# Substitutions in an antibody Fv against a gamma carbonic anhydrase family protein

The starting design is an antibody Fv that sits against loops near the N-terminus of its target, a gamma carbonic anhydrase family protein from Actinomycetota. Every structure and outcome here reflects a computed view of the interface, not a laboratory measurement.

Target sequence: MPIYALGDLVPDIDSSAYIHPEAVVIGNVTIGSESSVWACAVLRGDDGVISVGNRSNVQDGAVIHTTPIYATTIGDNCTIGHLAHLEGCTIEDGALVGTASVVLHDARVQSGALVGANAVVTGGTVVPPGQWL

Starting design: VH: EVQLVESGGGLVQPGGSLRLSCAASGFTSSYAFYHWVRQAPGKGLEWVASIDTLRGRTSYADSVKGRFTISADTSKNTAYLQMNSLRAEDTAVYYCARLDIATSEGGELYPDHTYWGQGTLVTVSS VL: DIQMTQSPSSLSASVGDRVTITCRASQSIYGDVAWYQQKPGKAPKLLIYSTDTLDSGVPSRFSGSRSGTDFTLTISSLQPEDFATYYCQQFDIIKRPLTFGQGTKVEIK

Folding the sequences together gives this model.
């Protein structure tokens, strides 16, 4: 089972979501309808909240953490690319986070934005619609 | 000692309604599911509905959606099944089952022990 | 939706025989399986939960195992009190329904 409690913190996963058997979902994590989490992806909601909206996918090997101050929020219809690292950021509906990119605390990836492969979005950055390298 | 006791079964005409109760005692787990499972005469076990004790989330078999409603009253340790628009094919013994969710030493959640009541007969006949 | 296909639907055996019953999940290798024994007019009795853990008071001649999506109940030496119908059952914490196999009737030969 890839579903883990931390004390009273239990993941809340919609019954229509797909969680790959080799994924790891820990603690205060909410996953919406028709979303998917793929092999070796890790969502660890120990210090704060992680939320994933509807019809979003967290691809293989992505690592999603959070912070006490800044929650990690992924909206609807998002793609979180392979090996991406997210920590304490906001990914708005329809945004794409590219393979092996990093999105740090208080960053906001706006709707229609595409974070390029291997890009680093430093803390507090706002990524507008369009491509970010 | 843990115990589940079903009640509320009986004879009812097609189109009628019944409310089943499942009174639970002796349970200590904070995370569990109550299930209603039915067995028609000479047939196998069929899952009907479920509700969890943590968030009150419900799920239903397709055969009963829109007609049956599962609920729980945590203050009374009781689960309920409201059955409306009953049909002849709903005739069965209805069991209450409680499935506890355990946590391993490493934090992994898994389905643990399941407890069953004695069943209550529902007969839908003219 | 998960389907549990149980085989065989019935079998005849003698006291002392080794009996094997199999359930196959149609998808998801995720959930654990429970095994139940049911005698006429009685509620199902839990034998095994979490795929291979015997319930309290269940004789050690009962065992459970898994290979991929195939789950097996084994009775190493059938006893007179073991003639009954057996059900497998899967529960998925995410999808949440109980899914039962259609049952296996074990009859005296």
């Amino acid at each position: 089972m890839p579903i883990y409690a931390l004390g009273d913190l239990v993941p809340d996963i919609d019954s229509s979501a797909y969680i790959h058997p080799e994924a790891v979902v820990i603690g205060n994590v909410t996953i919406g309808s028709e979303s998917s989490v793929w092999a070796c992806a890790v969502l660890r909601g120990d210090d704060g909240v992680i939320s994933v909206g509807n019809r979003s996918n967290v691809q293989d090997g992505a690592v999603i953490h959070t912070t006490p101050i800044y929650a990690t929020t992924i909206g609807d219809n998002c793609t979180i690319g392979h090996l991406a690292h997210l920590e304490g950021c906001t990914i708005e509906d329809g945004a794409l986070v590219g393979t092996a990119s990093v999105v740090l605390h208080d960053a906001r990836v706006q709707s229609g934005a595409l974070v390029g492969a291997n890009a680093v979005v430093t803390g507090g950055t706002v990524v507008p619609p369009g491509q970010w390298l | 000692e843990v115990q589940l006791v079903e009640s509320g079964g009986g004879l009812v005409q097609p189109g009628g309604s019944l409310r089943l109760s499942c009174a639970a005692s002796g349970f200590t787990s904070s995370y569990a599911f109550y299930h209603w499972v039915r067995q028609a005469p000479g047939k196998g076990l069929e899952w009907v509905a479920s509700i969890d004790t943590l968030r009150g989330r419900t799920s239903y078999a397709d055969s009963v959606k829109g007609r049956f409603t599962i609920s729980a009253d945590t203050s009374k340790n009781t689960a309920y099944l409201q059955m409306n628009s009953l049909r002849a094919e709903d005739t069965a013994v209805y069991y209450c089952a409680r499935l506890d969710i355990a946590t391993s030493e490493g934090g992994e959640l898994y389905p643990d022990h399941t407890y069953w009541g004695q069943g209550t007969l529902v007969t839908v006949s003219s | 939706d998960i389907q549990m296909t149980q085989s065989p639907s019935s079998l005849s055996a003698s006291v002392g025989d080794r009996v094997t019953i199999t359930c196959r999940a149609s998808q998801s290798i995720y959930g654990d399986v429970a095994w139940y024994q049911q005698k006429p007019g009685k509620a199902p009795k839990l034998l095994i939960y979490s795929t291979d853990t015997l319930d309290s008071g269940v004789p050690s001649r009962f065992s459970g195992s898994r290979s991929g999506t195939d789950f097996t109940l084994t009775i190493s030496s059938l006893q007179p009190e073991d003639f009954a119908t057996y059900y497998c059952q899967q529960f998925d914490i995410i999808k949440r329904p109980l899914t039962f196999g259609q049952g296996t009737k074990v009859e005296i030969k």

Numbering is sequential along each chain, and binder residues are marked VH or VL. In CDR-H3, VH G107 and VH L109 pair their backbones with target A5 and I3. In CDR-H2, VH R55 and VH R57 form salt bridges with target D12. VL contributes mostly nonpolar contacts with target M1, P2, I3, I19 and P21.

## VH L54->Y and VL Y30->M

This variant is predicted to engage the target far less tightly than its parent, the starting design. In the parent, VH L54 rests against target V10, while VL Y30 covers target M1, P2 and P21. The variant cannot be placed reliably. Crowding beside target V10 or loss of the broad VL ring could be responsible.

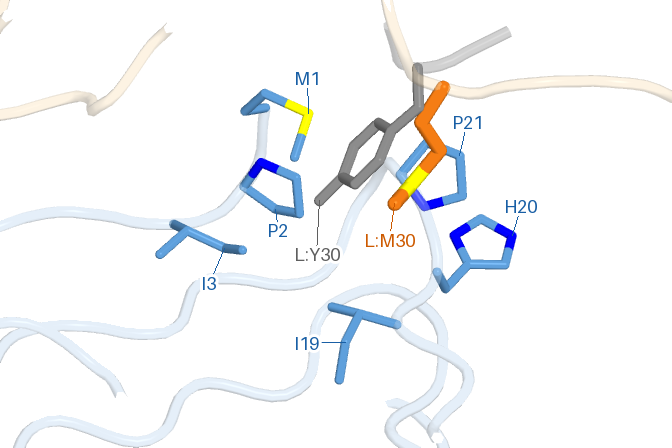
VL Y30->M, with the old side chain gray, the new one orange, and target residues including M1, P2 and P21 blue. Dashes in these pictures mark polar contacts in a single prediction; the text counts only contacts that most of the models share.

## VH H113->K and VL K95->R

The modelled variant binds about as strongly as the parent, which is retained. Neither side chain at VH 113 makes lasting contact, and either basic residue at VL 95 only grazes target S15.

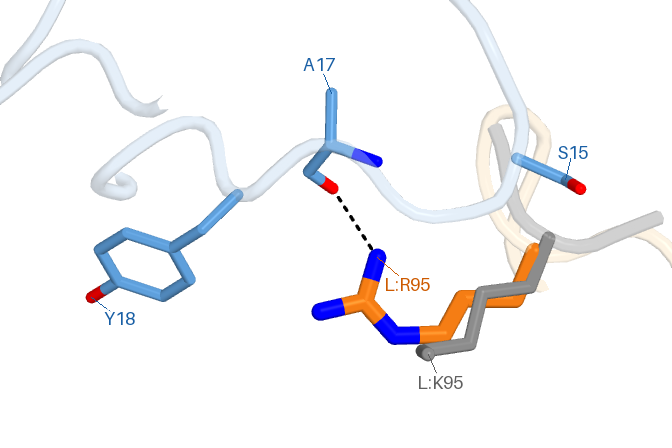
VL K95->R near target S15, A17 and Y18.

## VH E108->I and VH L109->D

In brief, the prediction is far worse. VH E108 hydrogen-bonds to the backbone of target M1, and VH L109 lies against target I3 and A5. The variant has no dependable pose, perhaps because isoleucine cannot make that bond or because aspartate brings charge to a nonpolar patch.

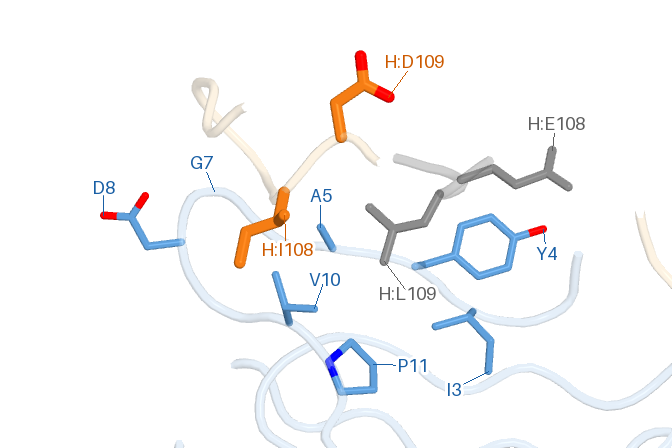
VH E108->I and VH L109->D, overlaid on the parent's pose, near target I3, Y4 and A5.

## VH E108->Q and VH H113->K

The binder bearing these substitutions is predicted to hold the target more tightly, and it becomes the parent. Like the glutamate, VH Q108 bonds to the target M1 backbone and lies against target M1 and Y4. VH 113 stays out of contact. A neutral amide, able to donate as well as accept hydrogen bonds, may suit this uncharged segment. The earlier neutral result involving VH H113->K fits that reading, though neither substitution is tested alone.

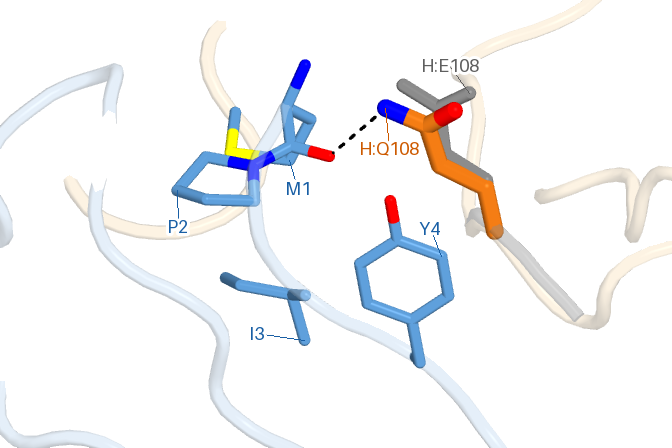
VH E108->Q beside target M1 through Y4.

## VL I93->L and VL P97->T

This variant is computed to engage far more strongly than the parent, and both substitutions carry forward. VL 93 touches target M1 before and after, VL 97 makes no steady contact in either form, and VL I94 loses a contact with target S15. These contacts do not explain the large gain.

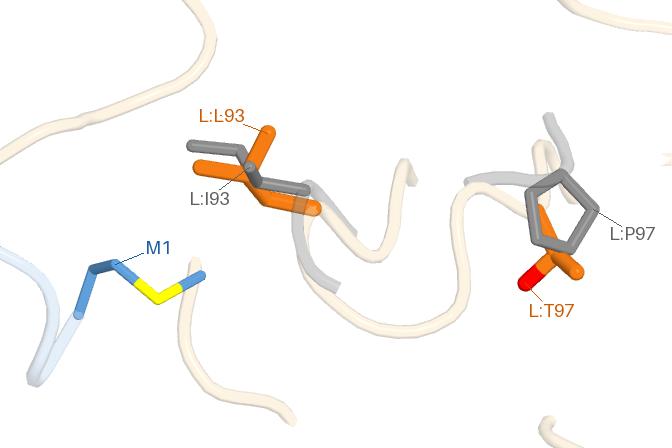
VL I93->L and VL P97->T with target M1.

## VH G107->S and VL R96->Y

The computed verdict is far worse. In the parent, VH G107 pairs with the backbone of target A5, and VL R96 bonds to that of target I13. No reliable arrangement emerges afterward. Serine may disfavor a conformation open to glycine, or tyrosine may fail to replace arginine's long, flexible hydrogen-bond donor.

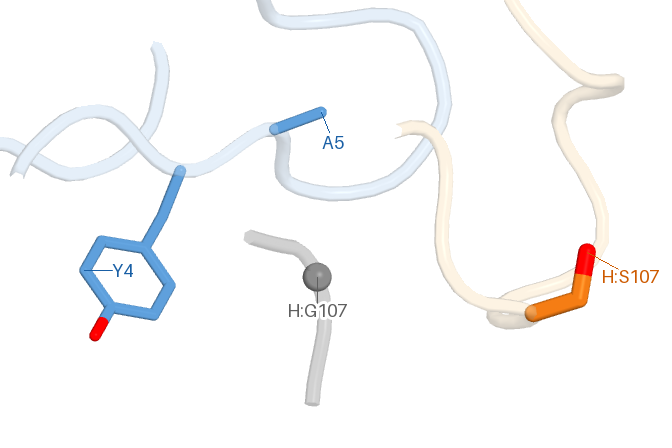
VH G107->S, overlaid on the parent's pose, beside target Y4 and A5.

## VH Q108->L and VL Y30->R

This binder is expected to engage less tightly than the parent. VH L108 still meets target Y4 but loses both the hydrogen bond and the packing with target M1. VL Y30 covers target M1, P2 and P21 and, in this parent, bonds to the target I19 backbone, whereas arginine merely brushes M1. Either set of losses could account for the decline.

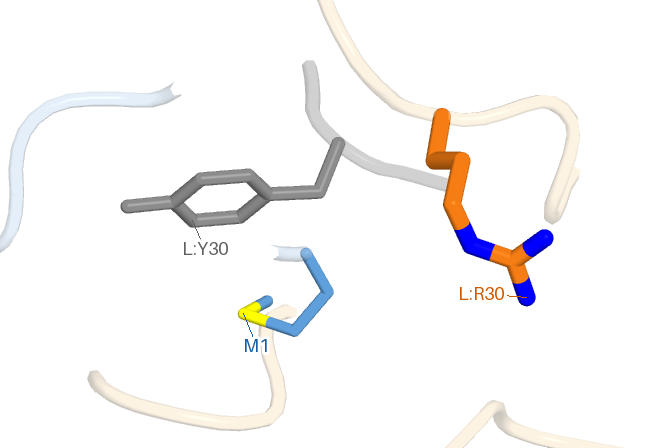
VL Y30->R near target M1, with the parent overlaid on the variant's pose.

## VH G106->S and VH G107->P

The variant binds far less strongly than the parent in the prediction. VH G106 originally skims target Y4 while VH G107 pairs with target A5, but the altered binder's placement is uncertain. Replacing both glycines probably restricts the loop, and proline also lacks a backbone NH to donate.

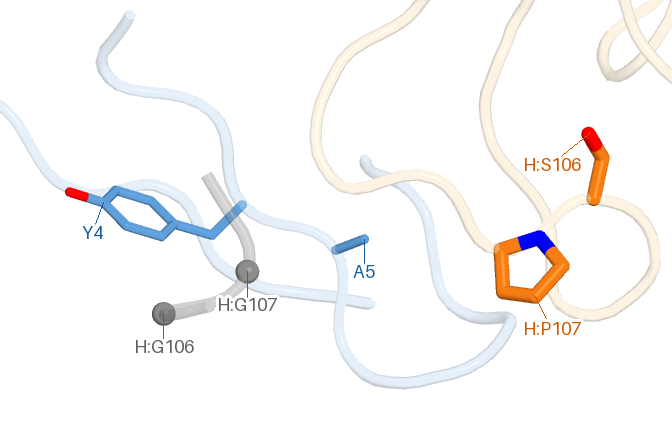
VH G106->S and VH G107->P, overlaid on the parent's pose, beside target Y4 and A5.

## VH R57->L and VH L109->M

Summed up, the predicted result is far worse. The parent's VH R57 forms a salt bridge with target D12, and VH L109 nestles against target I3, Y4 and A5. The variant finds no convincing pose. Leucine cannot replace the charge, and flexible methionine may fit the patch less well than a branched side chain.

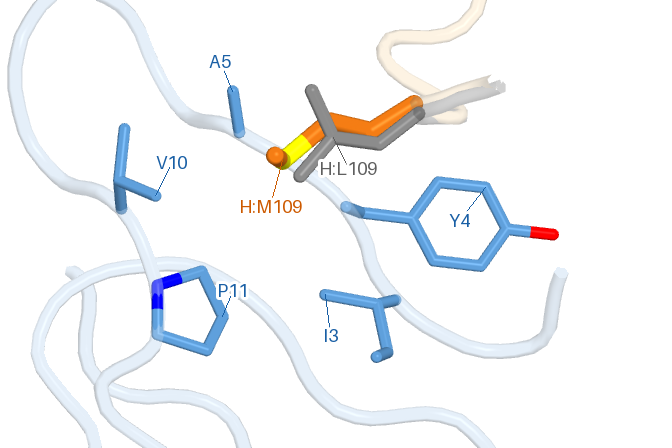
VH L109->M near target I3, Y4 and A5.

## VH G56->L and VH A102->S

This binder is predicted to engage about as tightly as the parent, and the substitutions are not kept. Neither position holds a steady contact before or after, which probably explains the tolerance.

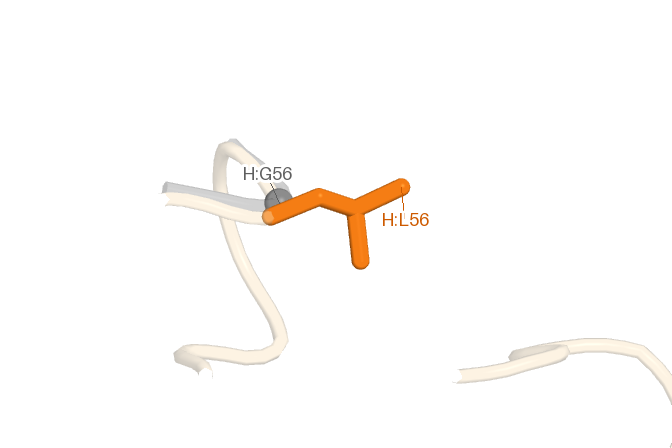
VH G56->L, with no target residue close enough to show.

## VH L54->M and VH R55->N

Modelled binding is far weaker than the parent's. VH L54 leans on target V10, while VH R55 bonds to the backbones of target V10 and P11 and pairs with target D12. The variant's position is unresolved. Short, neutral asparagine is unlikely to reproduce that network, although methionine may also contribute to the loss.

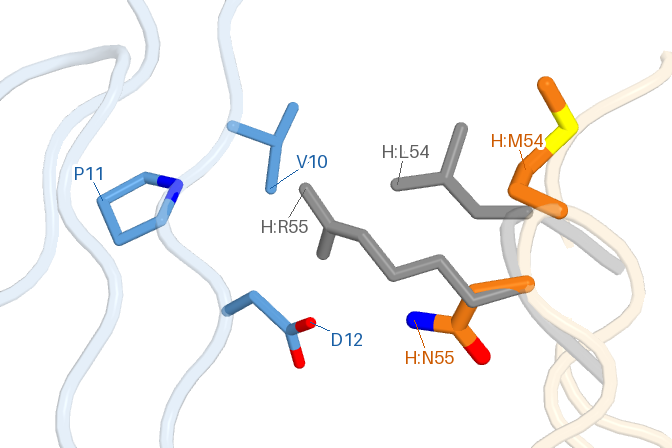
VH L54->M and VH R55->N, overlaid on the parent's pose, near target V10, P11 and D12.

## VH Q108->L and VH L109->F

The prediction comes out far worse. The parent's residues run along target M1, I3, Y4 and A5, whereas the variant has no trustworthy placement. Leucine removes the hydrogen-bonding amide, and phenylalanine may be too bulky to let the backbones pair.

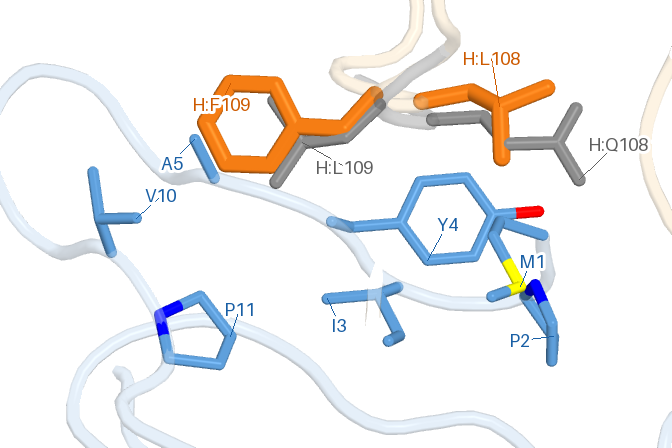
VH Q108->L and VH L109->F along target M1 through A5.

## VH G107->S and VL I94->R

The binder with this pair is expected to hold far less tightly than the parent. VH G107 normally pairs with target A5, and VL I94 sits against target I3 and I19. The new contacts cannot be assigned with confidence. Serine may strain the loop, or arginine may be costly to bury against the target's isoleucines.

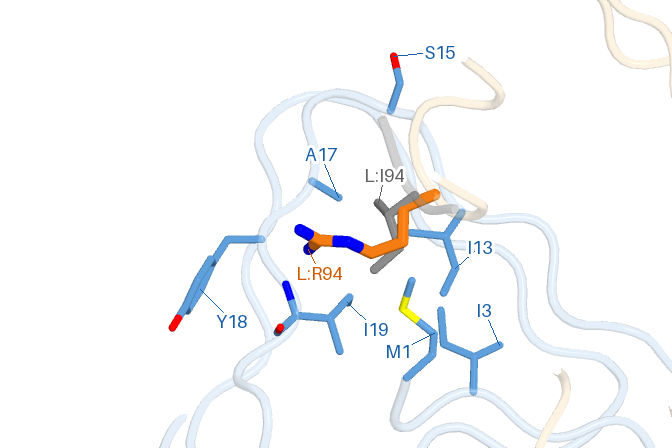
VL I94->R near target I3, I13 and I19.

## VH T103->Y and VH L109->Y

This variant is computed to bind far less strongly than the parent. VH T103 only just reaches target A5, next to where VH L109 fits against target I3, Y4 and A5. With the tyrosines, no clear pose emerges, suggesting limited room for large rings.

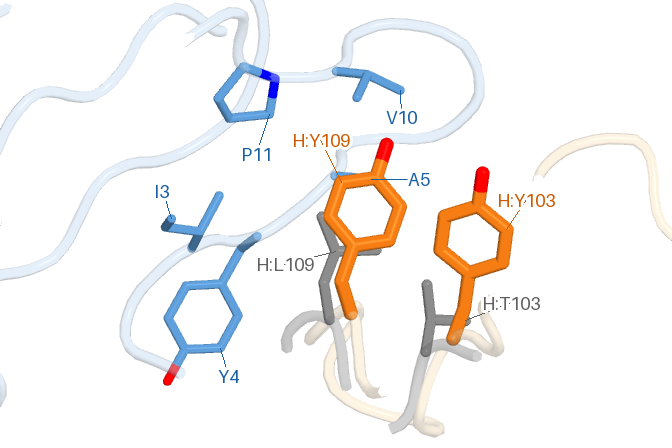
VH T103->Y and VH L109->Y near target I3, Y4, A5 and V10.

## VH G106->Y and VL R96->T

In short, the modelled outcome is far worse. VH Y106 only grazes target Y4, as glycine does, while VL T96 loses arginine's bond to the target I13 backbone. VL I94 gains contact with target M1. Threonine's short reach or reduced flexibility in CDR-H3 may outweigh that addition.

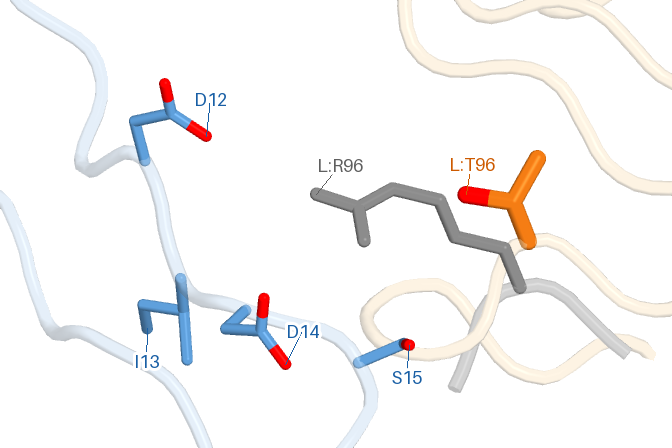
VL R96->T near target D12 through S15.

## VL Y30->T and VL L93->P

This binder is predicted to engage less tightly than the parent. VL T30 keeps contact with target P21 but gives up target M1, P2 and the I19 backbone bond. VL P93 still meets target M1. Elsewhere, VH Q108 loses its packing with target M1, and VL I94 gains contact with target I13. Thinner coverage of the target's N-terminus is a plausible cause.

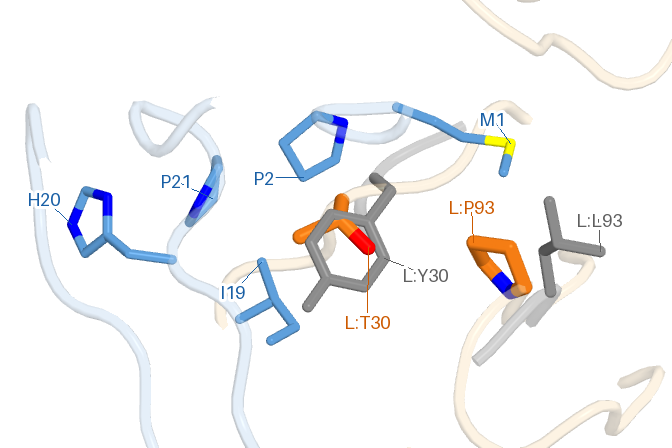
VL Y30->T and VL L93->P near target M1, P2, I19 and P21.

## VH G106->I and VH Q108->H

The modelled variant engages less strongly than the parent. VH I106 turns a glancing contact with target Y4 into a fuller one, VH H108 preserves glutamine's contacts with target M1 and Y4, and VL I94 gains contact with target M1. The contacts leave the decline unexplained.

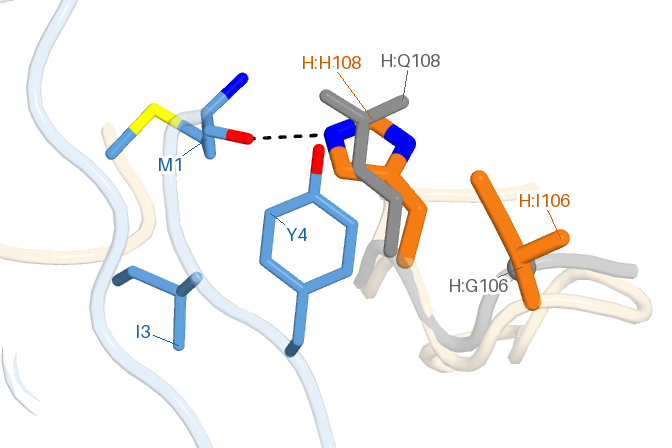
VH G106->I and VH Q108->H near target M1, I3 and Y4.

## The design with VH E108->Q, VH H113->K, VL I93->L and VL P97->T

The best design overall carries these substitutions. Its interface is confidently modelled and is predicted to be far better than the starting one.

Final design: VH: EVQLVESGGGLVQPGGSLRLSCAASGFTSSYAFYHWVRQAPGKGLEWVASIDTLRGRTSYADSVKGRFTISADTSKNTAYLQMNSLRAEDTAVYYCARLDIATSEGGQLYPDKTYWGQGTLVTVSS VL: DIQMTQSPSSLSASVGDRVTITCRASQSIYGDVAWYQQKPGKAPKLLIYSTDTLDSGVPSRFSGSRSGTDFTLTISSLQPEDFATYYCQQFDLIKRTLTFGQGTKVEIK

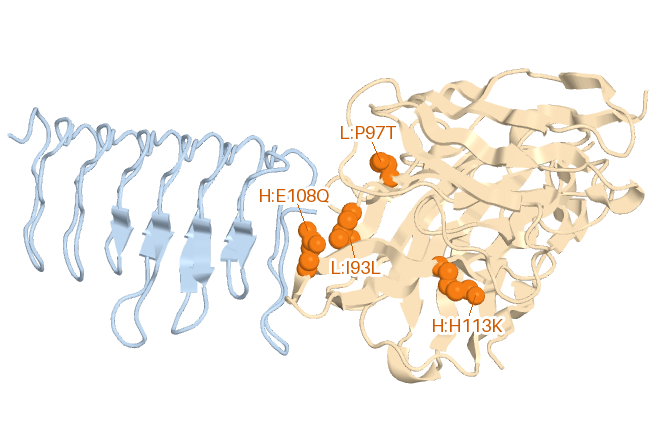
The final complex, with the target pale blue, the binder pale orange, and side chains that differ from the start as orange spheres.

## What this target wants

The predictions favor a CDR-H3 that pairs its backbone with target I3 and A5, using glycine at VH 107, glutamine at VH 108 and leucine at VH 109. They favor arginines at VH 55 and VH 57 for target D12, and at VL 96 for the target I13 backbone. Nonpolar surfaces complete the interface: VH Y31 and VH L54 meet target V10, VL L93 meets target M1, and VL I94 meets target I3 and I19. VL Y30 supplies both a broad ring and a hydrogen bond.

Because the substitutions come in pairs, these individual preferences are inferences. The predictions argue against replacing the glycines at VH 106 and VH 107, removing the contacting arginines or VL Y30, adding charge at nonpolar sites, and exchanging VH L109 for an aromatic residue or even methionine.